# Editing a minibinder against a CinA C-terminal domain

A tyrosine stands out on one strand of this bacterial CinA C-terminal domain-containing protein, set among arginines and glutamates. That strand, the loop after it and a neighbouring helix make up most of the site for a 67-residue minibinder.

Target sequence: MSLAEKAYAAFLNAGKTLATAESCTGGLLSSALTKLPGVSDIYLGGVVAYSNLAKERLLGVSPDTIKEKGAVSEEVAAQLATGVREKLSADVGVGITGIAGPSGGTDEKPVGLVYAGFTDGKQHIVREYRFEGTREEIRQATVDAVLTELAQLAKG

Starting binder: GRRRPVTVLLPPIYDEDGELVAPAVLVTQTVEDDDDGEPATVRVRRRVRRTRDGKTETYESTGEVLN

A model of the two together, with the target as the first chain:
């Protein structure tokens, strides 16, 4: 089974729904899920919040958080997850923000830095990844990691 | 150098009680061998921050190349 199939099966067996917020992955996570026939049983939809304005207006990310911590931060990933979960009334929300490159990195926040926030309303988790490779490899590694995490989170 | 795909394992993370904090993750990365033919070093890593019941815990692991 693909990673998307495993996440789908886990959510279906748990009777839980999912909403996604993507920035650097640009819809690749949503695309991986929506390739599956029947995924609408658990997948409510996603938001591509590619600009800071989109994060703020669509998902309620705090402008002050973006100003103080940057758009690529633990705090913004957590707010993306919470925002999309609330907007779509899902059981689980996931929010992704990061630097896919090839430009846009700094010494403190290099290319390949990705945060993924997850929440079910009770638990809040943020994963920080430091991937390497090309822009497309970083985006795909993010999708693979997030799908793996979602399959596990649905179980518990 | 020569570009080739490798599989990188981010190993599972367990807390002090043996409970799973984060699952194993497999990702594909493209690496380049150096001009001497030595395998490139891959520096993929994961840091986990989890907050529940008012407690925040932080864990870290480094990816391992699988052949």
């Amino acid at each position: 089974m693909s990673l998307a199939e495993k996440a789908y099966a886990a959510f279906l067996n748990a009777g839980k729904t999912l909403a996604t917020a993507e920035s650097c992955t640009g819809g690749l996570l949503s695309s991986a899920l929506t390739k599956l026939p029947g995924v609408s049983d658990i997948y409510l939809g996603g938001v591509v919040a590619y600009s800071n304005l989109a994060k703020e207006r669509l998902l309620g990310v705090s402008p002050d958080t973006i100003k103080e911590k940057g758009a690529v931060s633990e705090e913004v990933a957590a707010q993306l997850a919470t925002g999309v979960r609330e907007k779509l009334s899902a059981d689980v929300g996931v929010g992704i923000t990061g630097i896919a490159g090839p430009s846009g990195g700094t010494d403190e926040k290099p290319v390949g830095l990705v945060y993924a926030g997850f929440t079910d309303g009770k638990q809040h988790i943020v994963r920080e990844y430091r991937f390497e490779g090309t822009r497309e490899e970083i985006r795909q590694a993010t999708v693979d990691a997030v799908l793996t995490e979602l399959a596990q989170l649905a179980k518990g | 150098g020569r570009r080739r795909p490798v599989t990188v394992l981010l190993p599972p993370i367990y807390d002090e009680d043996g409970e799973l904090v984060a699952p194993a993750v497999l990702v594909t990365q493209t690496v380049e061998d150096d001009d001497d033919g030595e395998p490139a070093t891959v520096r993929v890593r994961r840091r986990v921050r989890r907050t529940r019941d008012g407690k925040t815990e932080t864990y870290e692991s480094t990816g391992e190349v699988l052949n």

The tyrosine is the target's Y129. In the starting complex, the binder's third strand pairs with the strand that carries it, while the binder's second strand lies against the helix. All structures and binding effects here are computed, and only experiments could confirm them. Each trial edits the best design so far, called the parent.

## Trial 1: positions 10 and 50

With L to N at position 10 and R to A at position 50, predicted binding is tentatively reduced. The binder's L10, on the first strand, rests against target Y129, while its R50, on the third, only grazes target Q123 and I125. The variant has no reliable placement. Putting a polar amide against the aromatic ring may be the cost, but the edits are not separated.

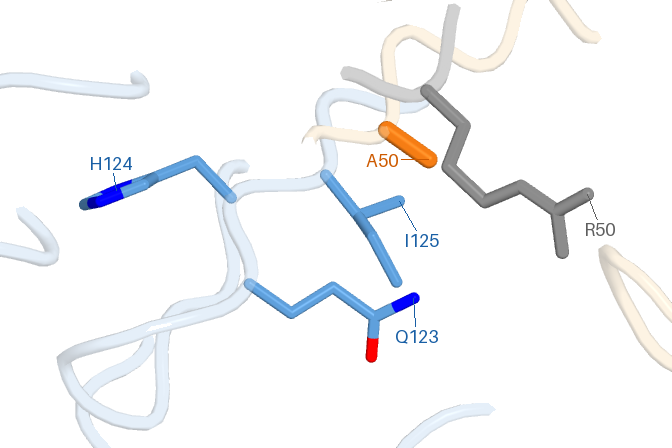
R to A at position 50 near target Q123, H124 and I125, with the old side chain gray, the new one orange and target residues blue. Here and below, any dashes link polar atoms that lie close in one sampled model; only those that persist from model to model count as bonds in the text.

## Trial 2: positions 26 and 46

For L to V at position 26 with R to V at position 46, the predicted binding outlook is positive. Position 26, on the second strand, just brushes target D144 either way. On the third strand, R46 packs against target Y129 and forms a salt bridge with E149; valine gives up the bridge but packs against both Y129 and R127. Elsewhere, binder T30 gains a backbone hydrogen bond to target E137, and binder R52 meets target Q123.

Valine suits a strand, and removing a positive charge near R127 may help, though neither edit is tested alone. Both pass into the new parent.

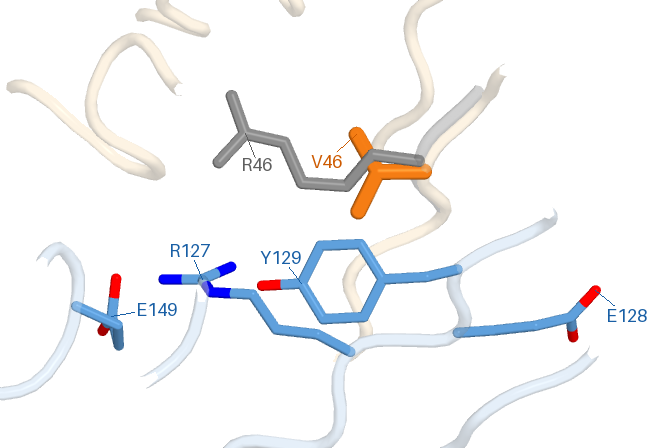
R to V at position 46, with target R127, E128, Y129 and E149.

## Trial 3: positions 45 and 48

Modelling R to K at position 45 with V to F at position 48 suggests much poorer binding. In the parent, R45 pairs its backbone with target R130 and lies against it despite their like charges, while V48 packs on target R127. No dependable complex emerges. Lysine keeps the charge, so I suspect the bulky phenylalanine crowds the paired strands, but either edit could be responsible.

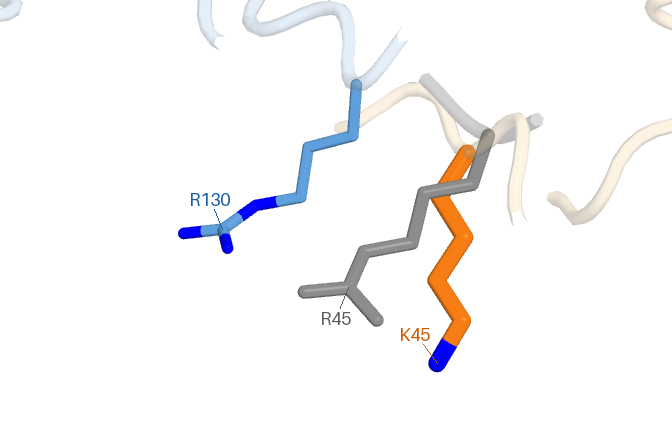
R to K at position 45 beside target R130.

## Trial 4: positions 21 and 41

V to Y at position 21 with T to R at position 41 is predicted to bind more weakly than the parent. Both are binder loop positions: V21 makes a backbone hydrogen bond to target R127, and T41 hardly reaches target E132. An arginine near that glutamate looks attractive, yet the variant's position on the target is uncertain. The old contacts do not explain the loss.

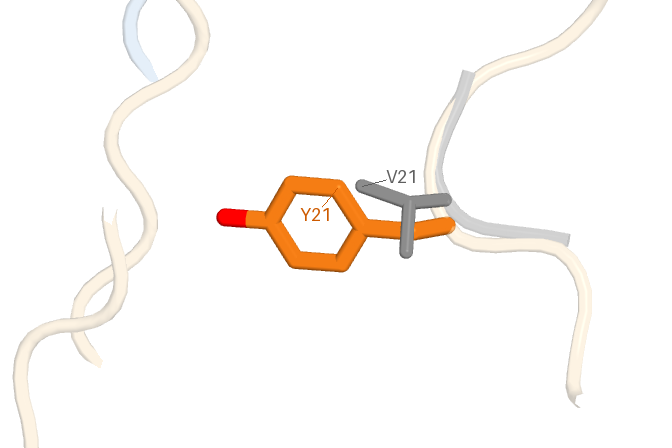
V to Y at position 21, with no target residue close enough to draw.

## Trial 5: position 49

Swapping R to L at position 49 is expected to leave a much weaker binder. R49 pairs its backbone with target V126, while its side chain lies against target E74 and forms a salt bridge with it. Leucine could in principle keep the backbone pairing but offers the carboxylate nothing. The variant cannot be placed with confidence, and the missing charge is the likely reason.

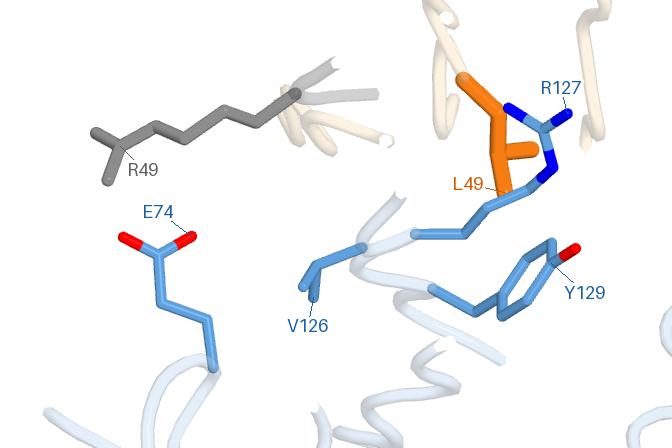
R to L at position 49, laid onto the parent's pose, with target E74, V126, R127 and Y129.

## Trial 6: positions 47 and 50

Given R to Y at position 47 and R to L at position 50, the model expects diminished binding. The parent's R47 engages target E128 through backbone pairing, packing and a salt bridge, and its R50 now rests on target I125. The variant finds no convincing fit. Leucine is a reasonable neighbour for isoleucine, whereas tyrosine cannot replace the ion pair, so position 47 is the likelier cause.

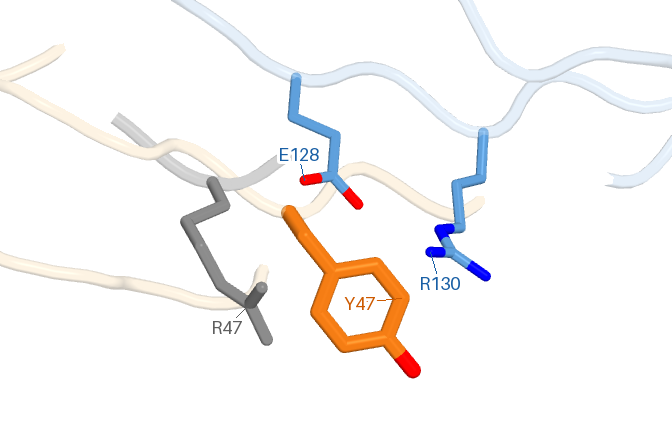
R to Y at position 47, with target E128 and R130.

## Trial 7: position 20

After L to A at position 20, binding is tentatively predicted to fall. L20 reaches from a binder loop to pack against Q152 on the target helix. With alanine, the arrangement of the complex becomes uncertain. A methyl group is probably too short to cover the glutamine, which suggests that even this peripheral contact matters.

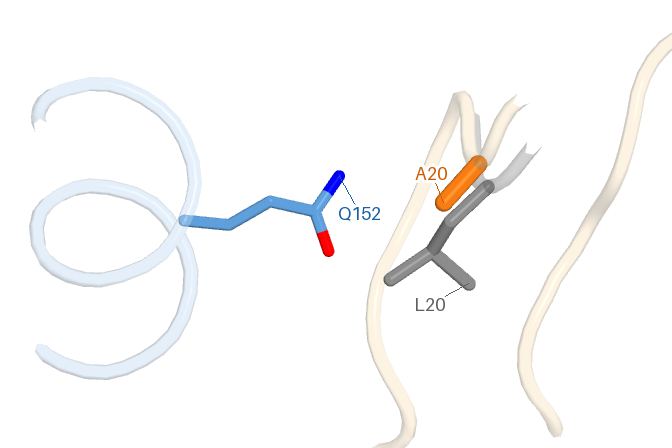
L to A at position 20 beside target Q152.

## Trial 8: positions 47 and 49

For R to I at position 47 with R to H at position 49, the computed binding outlook is negative. These arginines project from the same face of the binder's strand and form salt bridges with target E128 and E74, respectively. Isoleucine is uncharged, and histidine is shorter and mostly neutral. No trustworthy pose results, consistent with this acidic patch needing positive partners.

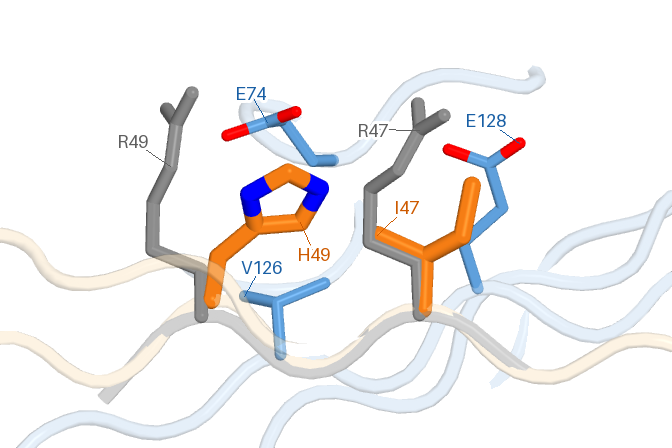
R to I at position 47 and R to H at position 49, with target E74, V126 and E128.

## Trial 9: position 25

The calculation for V to S at position 25 suggests poorer binding. V25, on the binder's second strand, sits against A145 and T148 of the target helix, and the serine variant has no clear placement. Serine is smaller, more polar and less inclined to form a strand, so it probably weakens both the nonpolar contact and the structure presenting it.

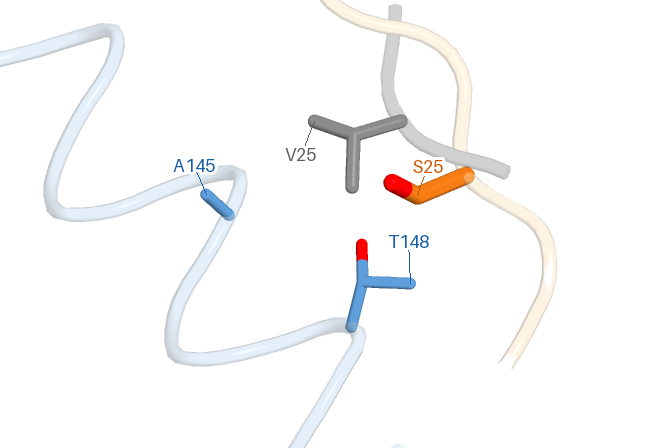
V to S at position 25, with target A145 and T148.

## Trial 10: positions 41 and 49

T to N at position 41 with R to I at position 49 comes out weaker than the parent in predicted binding. The loop residue T41 only skims target E132, whereas R49 supplies the salt bridge to target E74. The modelled complex is unreliable. Isoleucine favors a strand but has no charge, so the lost bridge is again the natural suspect.

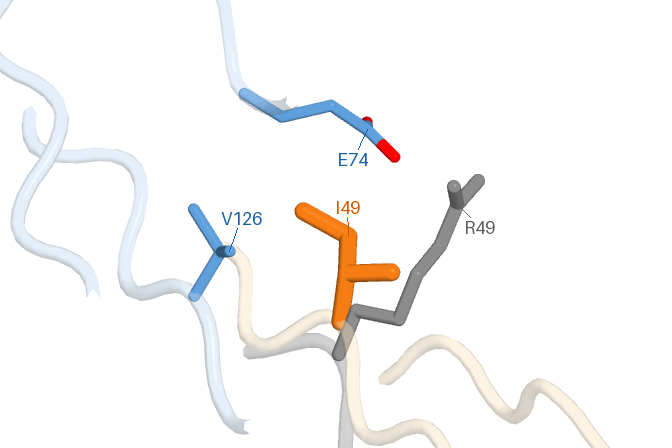
R to I at position 49, with target E74 and V126.

## Trial 11: position 49

Swapping R to I at position 49 on its own should, by prediction, leave a far weaker binder. The parent's contacts with target E74 and V126 give way to an uncertain pose, so this edit needs no help from position 41 to do damage. Leucine, isoleucine and histidine all lack arginine's reach and dependable charge, which plausibly links these losses. The contacts do not say why trial 10 suffers less.

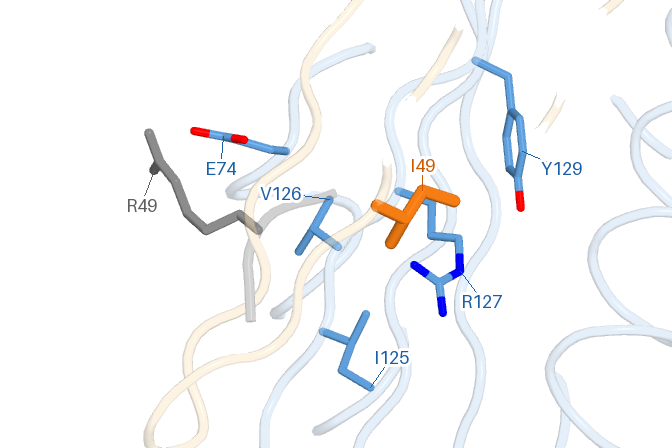
R to I at position 49, laid onto the parent's pose, with target E74, I125, V126, R127 and Y129.

## Trial 12: position 21

Given V to Y at position 21 alone, the model expects diminished binding. This edit could therefore account for trial 4 by itself. V21 bonds to target R127 through its backbone, which tyrosine shares, yet the variant does not settle convincingly on the target. The large ring may disturb the binder's loop, though the contacts cannot show that.

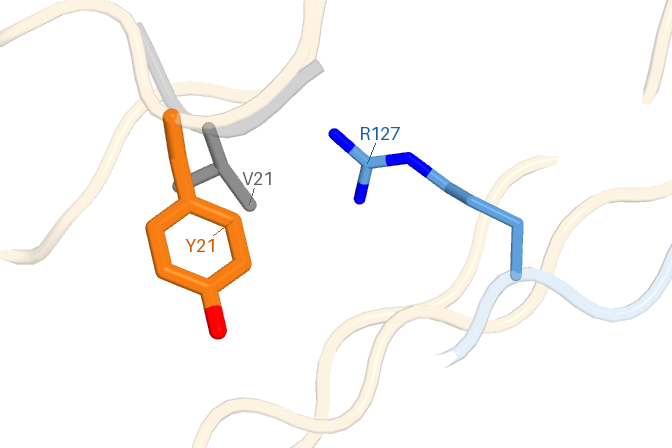
V to Y at position 21 near target R127.

## Trial 13: positions 46 and 50

After V to Q at position 46 and R to L at position 50, predicted binding is tentatively unchanged. Glutamine stays against target Y129 but loses valine's contact with R127, and leucine packs on target I125 as arginine does. Unless the edits offset each other, both positions allow some variety, which strengthens the case against the tyrosine in trial 6. The parent is retained.

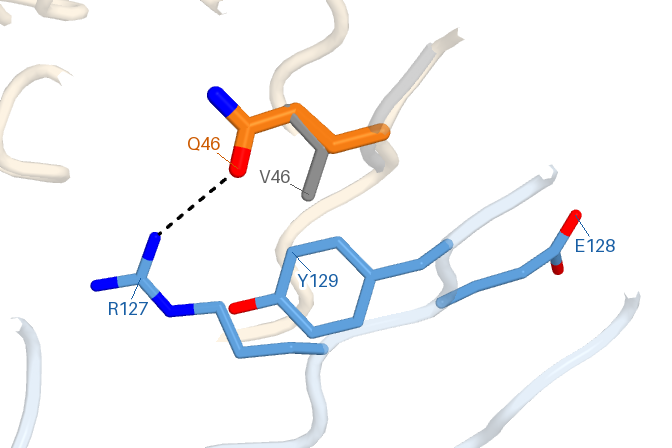
V to Q at position 46, with target R127, E128 and Y129.

## Trial 14: position 28

For T to K at position 28, the predicted binding outlook is favorable. This second-strand residue makes only glancing contact with target E137, before and after. Lysine may offer some longer-range attraction to the glutamate, but no salt bridge appears, so that remains an inference. K28 is carried forward.

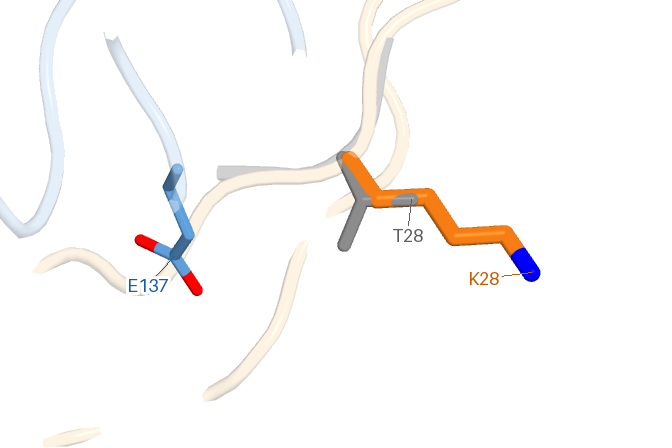
T to K at position 28 near target E137.

## Trial 15: positions 32 and 40

Modelling E to P at position 32 with A to L at position 40 suggests much better binding. Neither original residue contacts the target steadily. P32, at the end of the second strand, just brushes target E132, while L40, in a loop, still has no lasting contact.

The interface shifts around them. Binder Q29 trades packing on target E132 for packing on F131 and G133, and gains a hydrogen bond to the G133 backbone. Binder V21 loses its bond to target R127, and binder P23 its contact with target E149. Proline may stiffen the chain and removes a negative charge near E132, but the credit belongs to the pair, and both edits are kept.

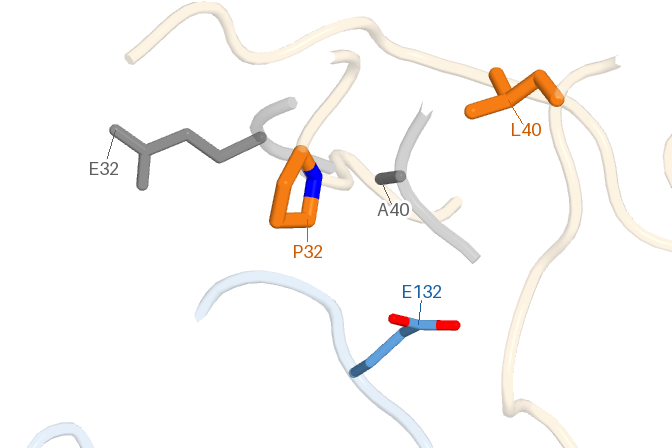
E to P at position 32 and A to L at position 40, with target E132.

## Trial 16: positions 50 and 63

R to K at position 50 with G to Q at position 63 is computed to bind far more weakly than the parent. R50 lies against target I125, the loop residue G63 has no persistent target contact, and the variant yields no credible pose. Since leucine appears tolerated at position 50, I suspect the binder's fold needs glycine's backbone freedom, although lysine cannot be cleared.

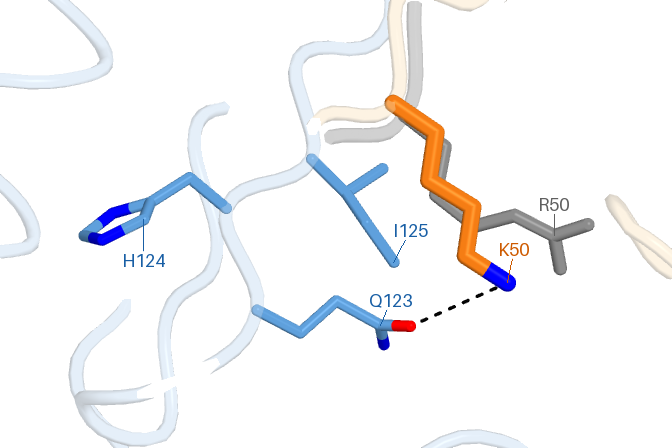
R to K at position 50, with target Q123, H124 and I125.

## Trial 17: positions 6 and 36

Swapping V to A at position 6 and D to P at position 36 is predicted to leave a stronger binder. Position 6 is on the first strand and position 36 in an acidic loop, and neither holds a target contact before or after. Contacts therefore do not explain the gain, though proline might restrain the loop or ease charge repulsion. Both edits join the parent.

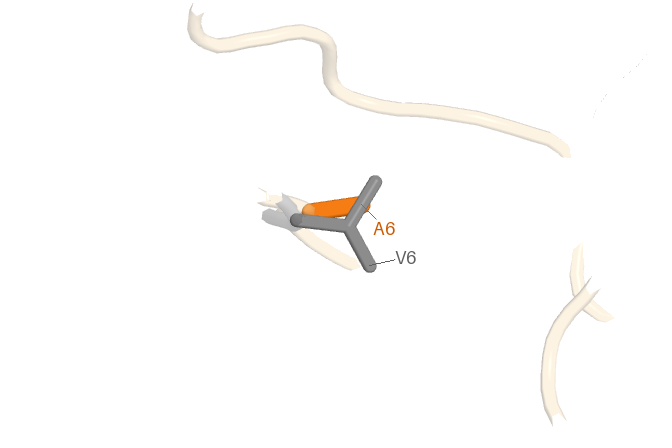
V to A at position 6, with no target residue close enough to draw.

## Trial 18: positions 37 and 57

Given G to D at position 37 and E to D at position 57, the model expects essentially unaltered binding. These positions, in a binder loop and the fourth strand respectively, make no sustained contact with the target in either form, which fits the neutral result. Neither edit is kept.

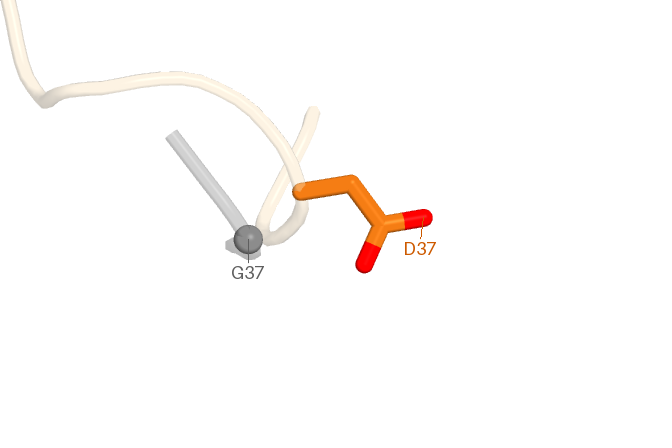
G to D at position 37, with no target residue close enough to draw.

## What this target wants from a binder

The best design comes from trial 17 and carries A6, V26, K28, P32, P36, L40 and V46. Its modelled interface is confident, and its predicted binding is far better than that of the starting design.

Final binder: GRRRPATVLLPPIYDEDGELVAPAVVVKQTVPDDDPGEPLTVRVRVRVRRTRDGKTETYESTGEVLN

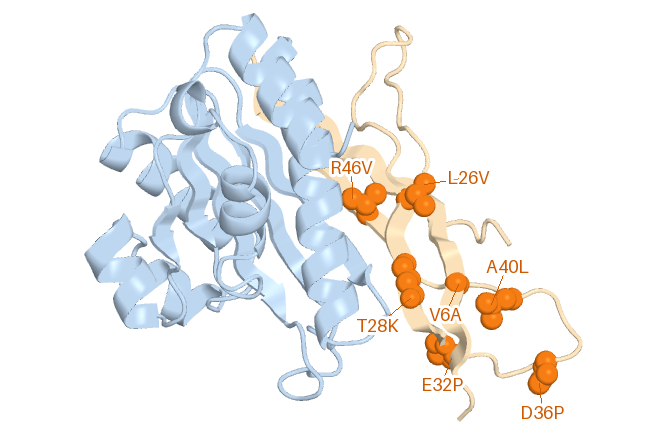
The final complex, with the target pale blue, the binder pale orange and side chains that differ from the start as orange spheres.

The predictions favor a binder strand whose positions 45, 47, 49 and 51 pair backbone to backbone with target R130, E128, V126 and H124. They favor arginine at position 49 for target E74 and, on less direct evidence, at position 47 for target E128. Between these, compact valines at positions 46 and 48 cover target Y129 and R127, with binder L10 also against the tyrosine.

Along the target helix, they favor nonpolar side chains: binder L20 against Q152, V25 against D144 and A145, and the untested P23 and V27 alongside. Binder Q29, T30, R43 and V44, also untested, hold the target from F131 to E137. Lysine at position 28 helps in the model, as do the paired edits that bring prolines to positions 32 and 36.

The predictions argue most clearly against uncharged residues at position 49, shrinking L20, a small polar residue at position 25 and tyrosine at position 21. Bulk at position 48, a polar residue at position 10 and replacing G63 also look risky, though each is seen only alongside another edit.